# Designing an antibody Fv against the NikR nickel-binding domain

A glutamate near the end of a helix marks this site, drawing two salt bridges and a backbone hydrogen bond from the starting antibody Fv. The target is a bacterial protein containing the nickel-binding C-terminal domain of the transcription factor NikR.

Target sequence: MSKRVGFVGIIIEDRKKAAHAVNEILSEHAEIIVARVGLPYRERGCSVITLIVDATTDELGALTGRLGALDGVTVKSGLTKQSPS

Starting design: VH: QVQLVQSGAEVKKPGASVKVSCKASGYTFTDHRMNWVRQATGQGLEWMGWMLPNIGFAGYAQKFQGRVTMTRNTSISTAYMELSSLRSEDTAVYYCARLGVYPLEKNPSRSGVWGQGTTVTVSS VL: QSVLTQPPSVSAAPGQKVTISCSGSSSNIGINTVYWYQQLPGTAPKLLIYSNSKRLSGIPDRFSGSKSGTSATLGITGLQTGDEADYYCGTTDLTGIKRRVFGGGTKLTVL

Predicted structure:
């Protein structure tokens, strides 16, 4: 499986207090993360994290599966098309 | 049996450039981020940047932005680090390294591998 | 000034225990795992501990790691003269583009 560049969007509902669990998961998957931007969006009662990743489909699936299992966390992701190496 | 083998020692004058190579073996070169770290004599480790071999994208430490270029040739599984406008304070041992353990790695001992180091001496 | 703070040196007798601290911040150790590297004299560093506390295969269990808040600790029990080396903590800083950060290193002397 080749690595592919992609993105992960994470929305964390403030009142569910999942941010610590999200950060723990991200720290365990840090090697596939290229960049991270966070925005606390108090007007909407949530926080947004956007990641750039370089990952196989299995590595991305492991990350997004763990994040999506958290109560109050919404995850969207995508990978670019890549040539075989 | 993961190995990173670096090019030999270099002696340079101030203002010159140096290009260090790092040949990888024992793994799929394009699957793992390559880091460059340097160490001046008697000093600590200083991270310079990383490069993604699959696409050639690199991220540099702010201190080296504008002077460092990290590249690769995937057909020979080789990474390169070029540092320009050399100064005496750039005298150091330069390492290529896989610094972390990827998720889903079945054998973590294949991670955390460093090259043997390349001594670069900058003197007038 | 290194981003992560380690004591410059520690020492203990053979058979004793030593701990090496590593202090960081909420943007690095606080949200990222800690790695520990051993650098024997004249050699490249090697990875001992990853994911805060996991040893690589072949690393004796007398080496241990832990993390609490924004600090991490490497513990070495049953000290041997062959443990004399420089020890570095490292982690990731994910504010923006991913960066690696290291501690300043700790020289361990076994008396």
């Amino acid at each position: 499986m080749s690595k592919r560049v992609g993105f992960v969007g994470i929305i964390i509902e403030d009142r569910k207090k999942a941010a610590h669990a999200v950060n723990e998961i991200l720290s365990e998957h840090a090697e596939i993360i290229v960049a991270r931007v966070g925005l606390p969006y108090r007007e909407r009662g949530c926080s947004v994290i956007t990641l750039i990743v370089d990952a196989t489909t299995d590595e991305l699936g492991a990350l997004t599966g763990r994040l999506g299992a958290l109560d109050g966390v919404t995850v969207k992701s995508g990978l670019t098309k890549q040539s075989p190496s | 049996q993961v190995q990173l083998v670096q090019s030999g020692a270099e002696v340079k004058k101030p203002g010159a450039s140096v290009k260090v190579s790092c040949k990888a073996s024992g793994y799929t070169f394009t699957d793992h981020r390559m880091n460059w770290v340097r160490q001046a004599t008697g000093q600590g480790l200083e991270w310079m940047g990383w490069m993604l071999p699959n696409i050639g994208f690199a991220g540099y430490a702010q201190k080296f932005q504008g002077r460092v270029t990290m590249t690769r040739n995937t057909s020979i599984s080789t990474a390169y680090m070029e540092l320009s406008s050399l100064r005496s304070e750039d005298t150091a041992v330069y390492y290529c390294a896989r610094l972390g353990v990827y998720p889903l790695e079945k054998n973590p001992s294949r991670s955390g591998v460093w090259g043997q180091g390349t001594t670069v001496t900058v003197s007038s | 000034q290194s981003v992560l703070t380690q004591p410059p040196s520690v020492s203990a007798a053979p058979g004793q225990k030593v701990t090496i601290s590593c202090s960081g911040s909420s943007s690095n150790i606080g949200i990222n795992t800690v790695y520990w590297y051993q650098q024997l004299p004249g050699t490249a560093p090697k990875l001992l501990i990853y994911s805060n506390s996991k040893r690589l295969s072949g690393i004796p269990d007398r080496f241990s790691g832990s993390k609490s808040g924004t600090s991490a600790t490497l513990g070495i029990t049953g000290l041997q003269t062959g443990d004399e080396a420089d020890y570095y903590c490292g982690t990731t800083d994910l504010t923006g583009i991913k960066r690696r950060v290291f501690g300043g290193g700790t020289k361990l002397t076994v008396l």

All structures and binding effects here are computed, not measured, and may be mistaken. Numbering is sequential along each chain. Binder residues are marked VH or VL, and unmarked residues, such as that glutamate, E31, are the target's. Each trial modifies the incumbent, the best design so far.

## Trial 1: VL K98I

Problem. VL K98, in CDR-L3, forms a salt bridge with E31, hydrogen-bonds to the A30 backbone, and lies against V34, pairing backbones with it. Does the isoleucine variant hold the target more tightly?

Solution. The prediction is yes, and it becomes the incumbent. Isoleucine keeps the backbone bond and rests against both I33 and V34, while VL T33 gains hydrogen bonds to S27. Covering this nonpolar patch seems worth more than the salt bridge.

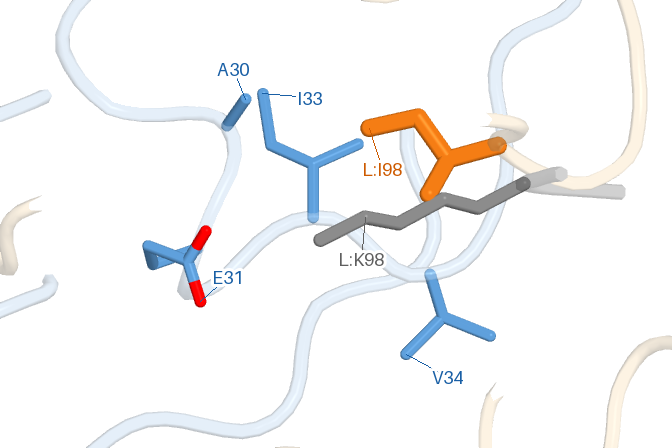
VL K98I beside A30, E31, I33 and V34, with the old side chain gray, the new one orange and target residues blue. Dashes in these pictures mark polar contacts in a single prediction; the text goes by what most predictions agree on, which may be fewer bonds.

## Trial 2: VH V101Y

Problem. VH V101, in CDR-H3, only grazes E28 and E31. Report the expected binding outcome of tyrosine here.

Solution. Binding is likely impaired, so the incumbent stays. Tyrosine makes the same faint contacts, which leave the loss unexplained. Its ring may be awkward for the loop to accommodate.

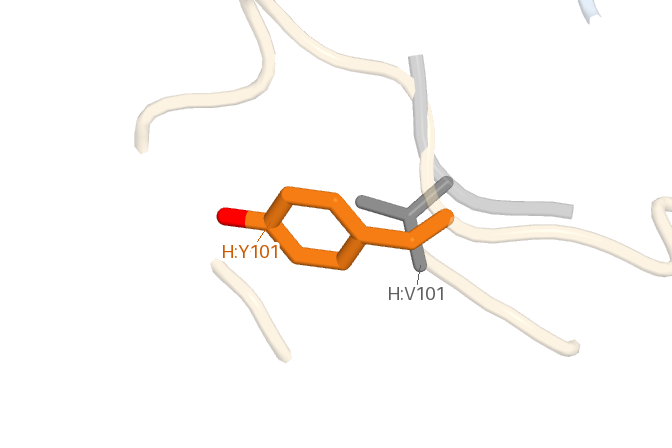
VH V101Y, with no target residue near enough to draw.

## Trial 3: VH R33Y/L104R

Problem. VH R33, in CDR-H1, hydrogen-bonds to the I33 backbone. VH L104, in CDR-H3, lies against D58, E59 and A62. Do these replacements leave affinity intact?

Solution. No, predicted affinity drops sharply, and both are discarded. The variant cannot be placed reliably on the target. Losing arginine's backbone bond is a plausible cause, but either replacement could be responsible.

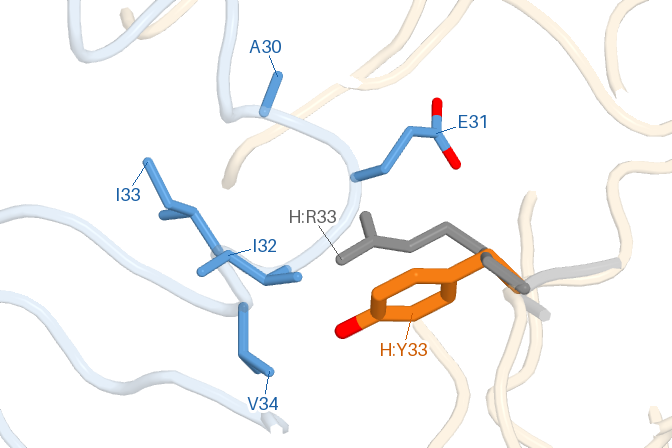
VH R33Y, laid onto the earlier design's pose, near E31, I33 and V34.

## Trial 4: VH L99I and VL I97A

Problem. VH L99, in CDR-H3, has no lasting target contact, and VL I97, in CDR-L3, brushes V34 and A35. Rate the pair of replacements as positive, negative or null for affinity.

Solution. The prediction is strongly negative, and neither is kept. VH I99 stays off the target and VL A97 still brushes V34, so the contacts explain little. Altered branching or lost bulk might disturb the loops' internal support.

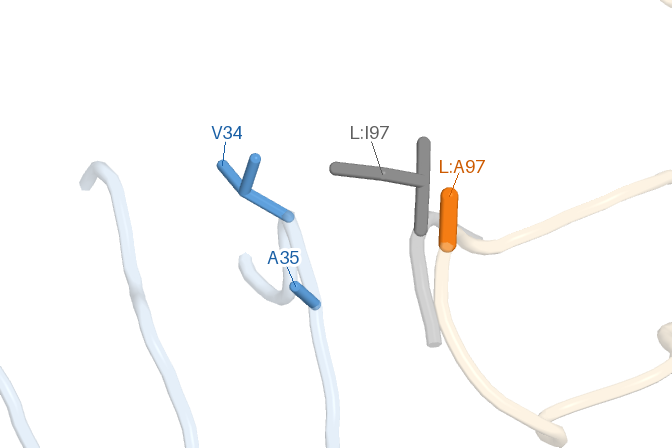
VL I97A beside V34 and A35.

## Trial 5: VH L52H/P103N and VL N32T

Problem. VH L52 (CDR-H2) rests on D54, VH P103 (CDR-H3) rests on H29, and VL N32 (CDR-L1) skims S27. Does this variant lose affinity?

Solution. Yes, much of the predicted affinity is lost, and the incumbent stands. VH H52 meets V34 instead, VH N103 stays on H29, and VL T32 settles against S27. VH Y102 trades E31 and I32 for E59. Losing proline's rigidity or leucine's packing could be the cost.

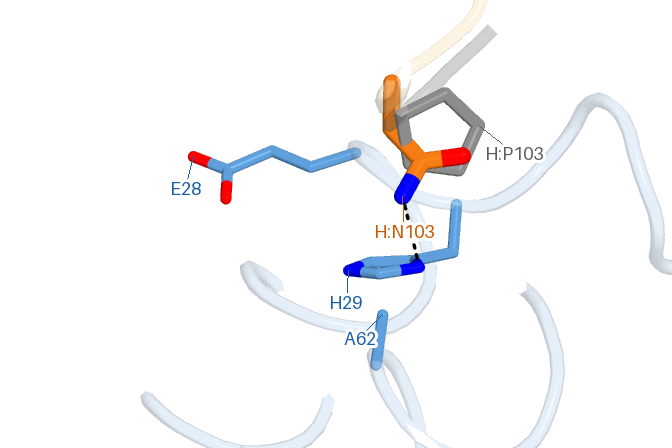
VH P103N with E28, H29 and A62.

## Trial 6: VH V101I

Problem. Isoleucine adds one carbon to VH V101, on the fringe of E28 and E31. Would this variant be preferred for engaging the target?

Solution. No, neither design is predicted to bind better, so valine remains. The contacts are still marginal. The position appears to accept a similar branched side chain more readily than an aromatic ring.

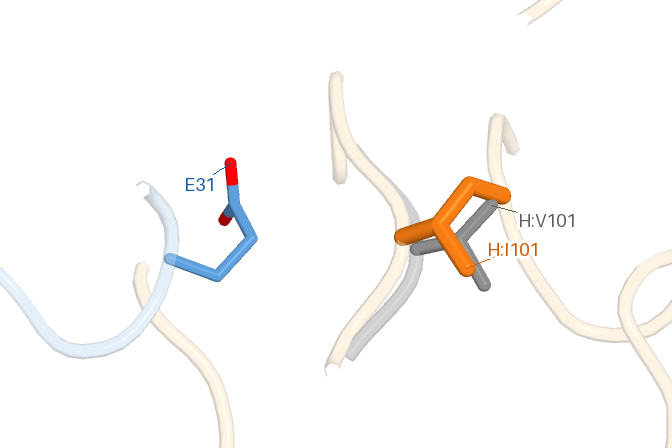
VH V101I near E31.

## Trial 7: VL I31M/L94Y

Problem. VL I31, in CDR-L1, sits against N23, and VL L94, in CDR-L3, against L26 and S27. Does this variant grip more tightly?

Solution. Seemingly not; its modelled grip loosens, and the pair is dropped. VL Y94 hydrogen-bonds to the L26 backbone and contacts I33 and R36, while VL M31 only skims N23, S27 and R36. The new contacts may not repay the lost packing along the helix.

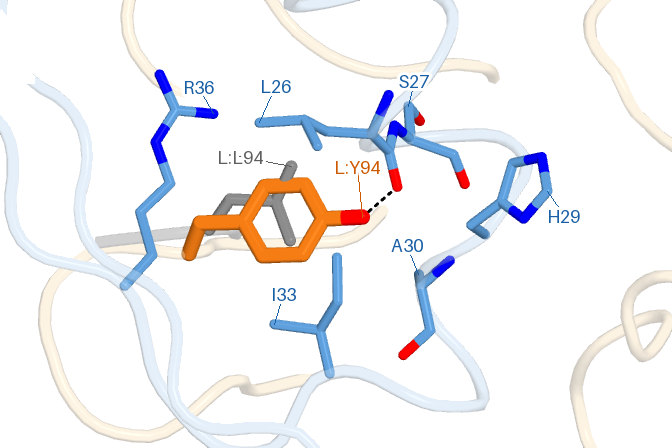
VL L94Y among L26, S27, I33 and R36.

## Trial 8: VH N54Y/I55S

Problem. In CDR-H2, VH N54 hydrogen-bonds to the target's D54, and VH I55 touches V5. Report the expected outcome relative to the incumbent.

Solution. Predicted binding improves, and both replacements are carried forward. VH Y54 lies against S2 and K3, while VH S55 just reaches D54. VH H32 and VH R33 gain hydrogen bonds to E31, as VH Y102 and VL R100 lose their bonds to it. The ring's broad contact with the N-terminal segment may help, though serine's share is unknown.

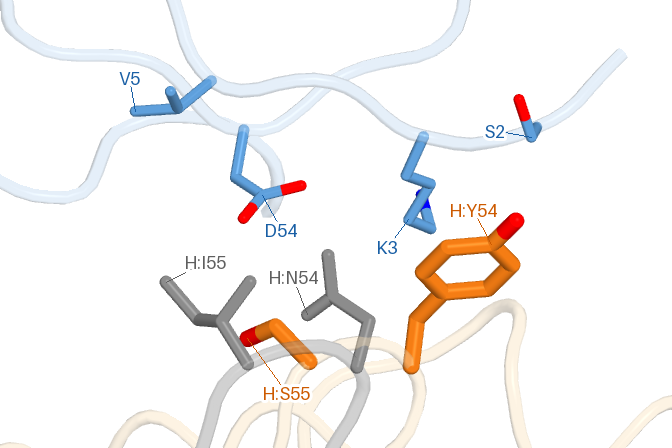
VH N54Y/I55S with S2, K3, V5 and D54.

## Trial 9: VL T92V

Problem. VL T92, in CDR-L3, lightly touches A30. Does exchanging its hydroxyl for a methyl leave affinity intact?

Solution. Yes, computed affinity is about the same, and the incumbent stays. Valine touches A30 just as lightly. The VL R100 salt bridge to E31 returns while two VH hydrogen bonds to E31 disappear, perhaps an even exchange.

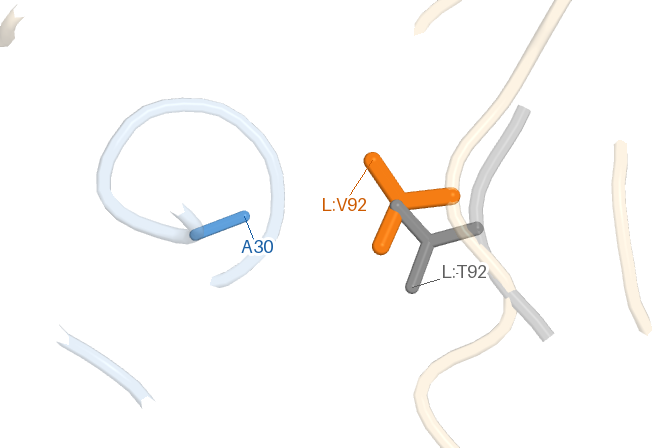
VL T92V beside A30.

## Trial 10: VH Y102S and VL I29D/T33L

Problem. VH Y102, in CDR-H3, contacts E31 and E59, hydrogen-bonding to the latter. In CDR-L1, VL I29 has no stable target contact, while VL T33 touches and hydrogen-bonds to S27. Rate the set as positive, negative or null for affinity.

Solution. Positive, by prediction, and this becomes the incumbent. VL D29 hydrogen-bonds to N23, and VL L33 spans S27 and E28. VH S102 only grazes E28, but VH P103 gains packing with E28, and VH L104 with A62. A smaller residue may let CDR-H3 settle closer, although no replacement can be credited alone.

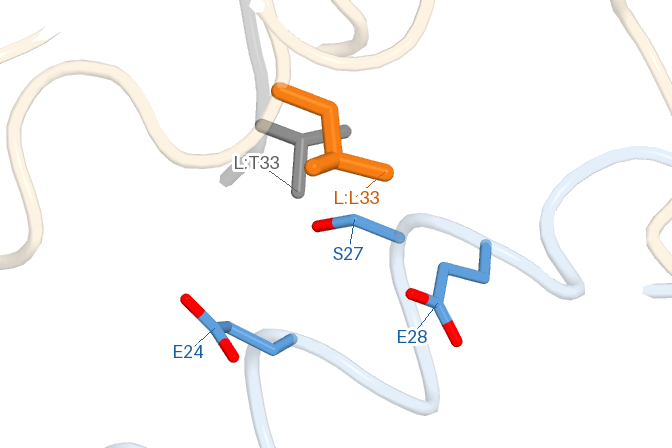
VL T33L with E24, S27 and E28.

## Trial 11: VH V101I and VL N28D/T92V

Problem. VH V101 grazes E28, VL N28 in CDR-L1 makes no consistent contact, and VL T92 now rests on A30. Does this variant lose affinity?

Solution. No, predicted affinity is preserved, and without a gain the incumbent stays. VH I101 remains peripheral, VL D28 stays off the target, and VL V92 keeps A30. Two of these replacements were already neutral singly, and similar shapes probably explain the tolerance.

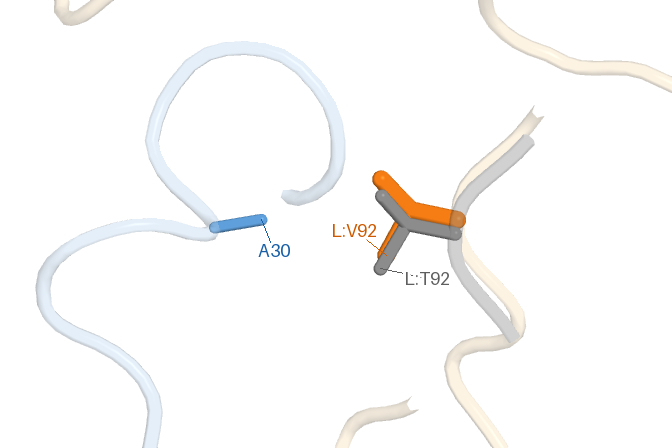
VL T92V next to A30.

## Trial 12: VH Y54H and VL D29I/I98K

Problem. VH Y54 covers S2 and K3 and hydrogen-bonds to S2. VL D29 bonds to N23, and VL I98 covers I33 and V34. Would this variant be preferred over the incumbent?

Solution. No, the incumbent is predicted to bind far better and is retained. No dependable binding arrangement emerges, so new contacts cannot be read. The variant undoes part of each earlier gain, and those losses may add up.

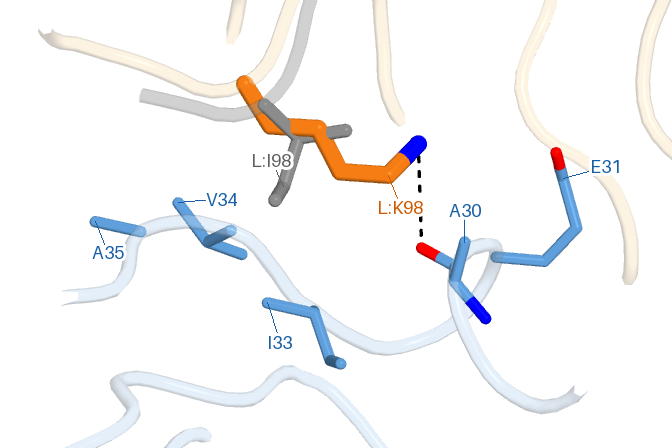
VL I98K near A30, E31, I33 and V34.

## Trial 13: VL I98Y

Problem. VL I98 fits against I33 and V34 and pairs backbones with V34. Does tyrosine here hold the target more tightly?

Solution. Seemingly not; the computed grip loosens, and isoleucine stays. Tyrosine preserves the backbone bond but packs against A30 instead. Like lysine, it lacks isoleucine's contact with I33, suggesting that a compact aliphatic side chain fits this patch best.

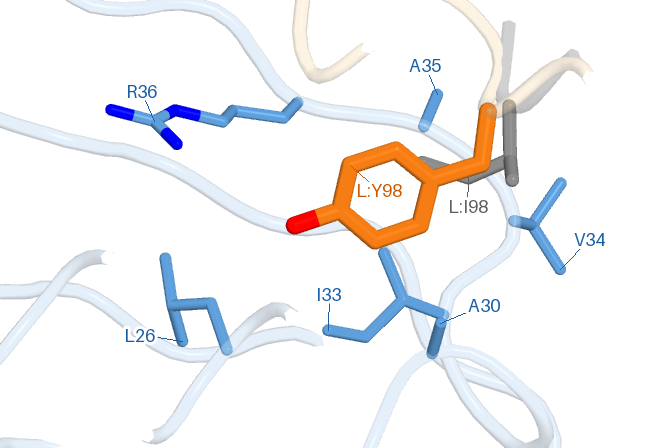
VL I98Y among A30, I33, V34 and R36.

## Trial 14: VL I97M

Problem. VL I97 makes glancing contact with V34 and A35. Report the expected binding outcome of methionine here.

Solution. Expected binding is comparable, and the incumbent is unchanged. Methionine makes the same glancing contacts, so another sizeable nonpolar residue seems to serve. This does not settle whether alanine caused the loss in trial 4.

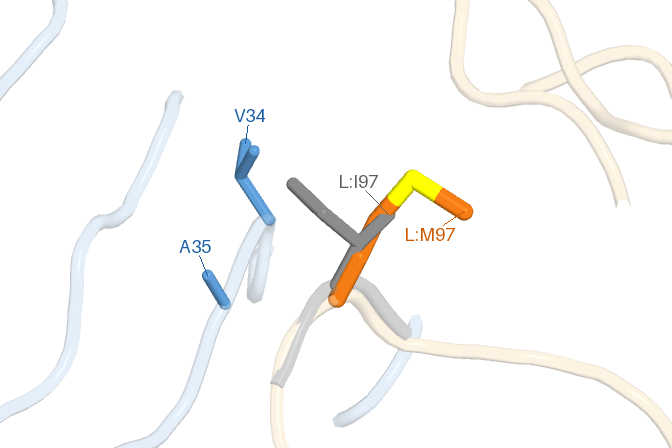
VL I97M beside V34 and A35.

## Trial 15: VH Y54R/G56S/L104H

Problem. VH Y54 engages S2 and K3, VH G56 in CDR-H2 has no regular target contact, and VH L104 lies on E59 and A62. Do these replacements leave affinity intact?

Solution. No, modelled affinity drops, and none is kept. VH R54 still touches S2 but loses the hydrogen bond and the K3 contact. VH S56 stays clear, and VH H104 meets D58, E59 and A62. Arginine may be unwelcome near the positive K3, but its effect is not isolated.

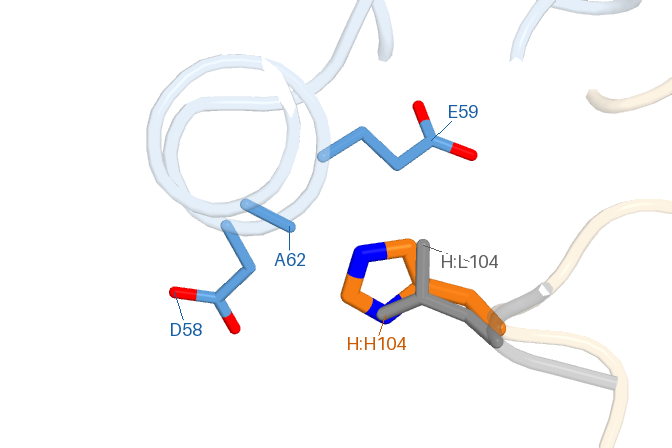
VH L104H with D58, E59 and A62.

## Trial 16: VH D31P/R33F

Problem. In CDR-H1, the VH D31 backbone hydrogen-bonds to K3, and VH R33 bonds to the backbones of E31 and I33. Rate the replacements as positive, negative or null for affinity.

Solution. Strongly negative, by prediction, so the incumbent holds. VH P31 touches K3 and VH F33 touches E31, but those hydrogen bonds vanish. Phenylalanine has no side-chain donor, and a new bond from VH Y54 to the K3 backbone apparently cannot compensate.

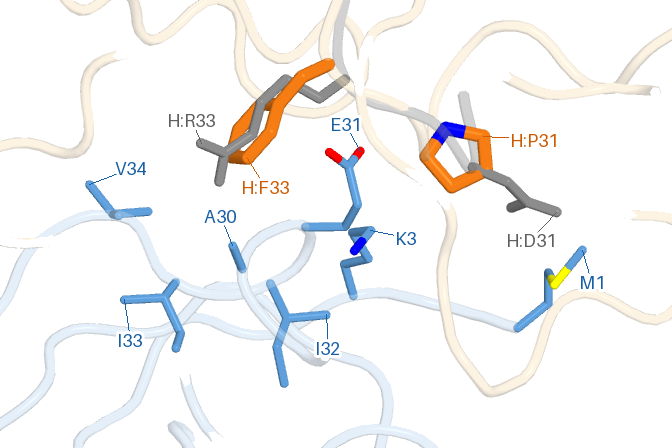
VH D31P/R33F near K3, E31 and I33.

## Trial 17: VL D29I/T92P/I98P

Problem. VL D29 bonds to N23, VL T92 rests on A30, and VL I98 covers I33 and V34 while bonding to the V34 backbone. Does this variant lose affinity?

Solution. Yes, the predicted loss is large, and it is set aside. The N23 bond disappears, and VL P92 only skims S27 and A30. VL P98 keeps its packing but, lacking an amide hydrogen, loses the backbone bond. VL L94 also loses its bond to R36. Disrupted CDR-L3 pairing is a plausible contributor.

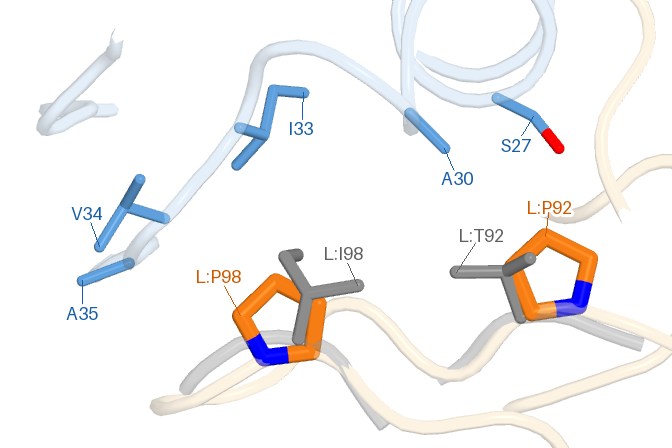
VL T92P/I98P with S27, A30, I33 and V34.

## Trial 18: VH L52E and VL T95Y

Problem. VH L52 leans on D54, and VL T95, in CDR-L3, just reaches R36. Would this variant be preferred for engaging the target?

Solution. No, the incumbent is expected to bind better and stays. VH E52 leaves D54 and merely brushes E31 and V34, while VL Y95 adds no firm contact. CDR-H1 loses bonds to K3 and E31 and gains one to A30. Repulsion between the new glutamate and the nearby target acids may contribute.

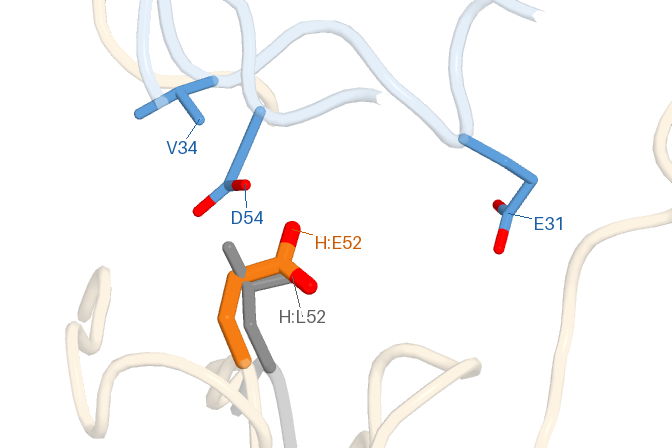
VH L52E near E31, V34 and D54.

## The resulting design

The best design comes from trial 10. It carries VH N54Y/I55S/Y102S and VL I29D/T33L/K98I and is predicted to bind far better than the start.

Final design: VH: QVQLVQSGAEVKKPGASVKVSCKASGYTFTDHRMNWVRQATGQGLEWMGWMLPYSGFAGYAQKFQGRVTMTRNTSISTAYMELSSLRSEDTAVYYCARLGVSPLEKNPSRSGVWGQGTTVTVSS VL: QSVLTQPPSVSAAPGQKVTISCSGSSSNDGINLVYWYQQLPGTAPKLLIYSNSKRLSGIPDRFSGSKSGTSATLGITGLQTGDEADYYCGTTDLTGIIRRVFGGGTKLTVL

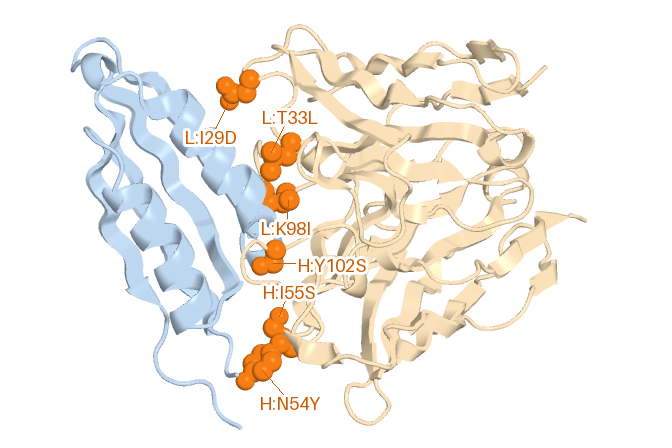
The final complex, with the target pale blue, the binder pale orange and side chains that differ from the start as orange spheres.

## What this target wants

The predictions favor backbone hydrogen bonds flanked by well-fitted packing. VL G96 and VL I98 pair with the strand at R36 and V34, and VH R33 donates bonds to the backbones of E31 and I33. The clearest side-chain preference is at VL 98, where isoleucine outperforms lysine and tyrosine in single replacements. VH W50 and VH F57 add aromatic cover over V34, and VL R100 supplies the salt bridge to E31.

Evidence from grouped replacements is less certain. It favors tyrosine at VH 54 against S2 and K3, aspartate at VL 29 for N23, and a small residue at VH 102 beside VH P103. It also favors leucines at VL 33 and VL 94 along the helix, at VH 52 against D54, and at VH 104 against E59 and A62.

Conservative replacements at VH 101, VL 92 and VL 97 change predicted binding little. The predictions argue against tyrosine at VH 101 or VL 98 and, more tentatively, against aromatics at VH 33, an acid at VH 52, and prolines that interrupt the backbone pairing of CDR-L3.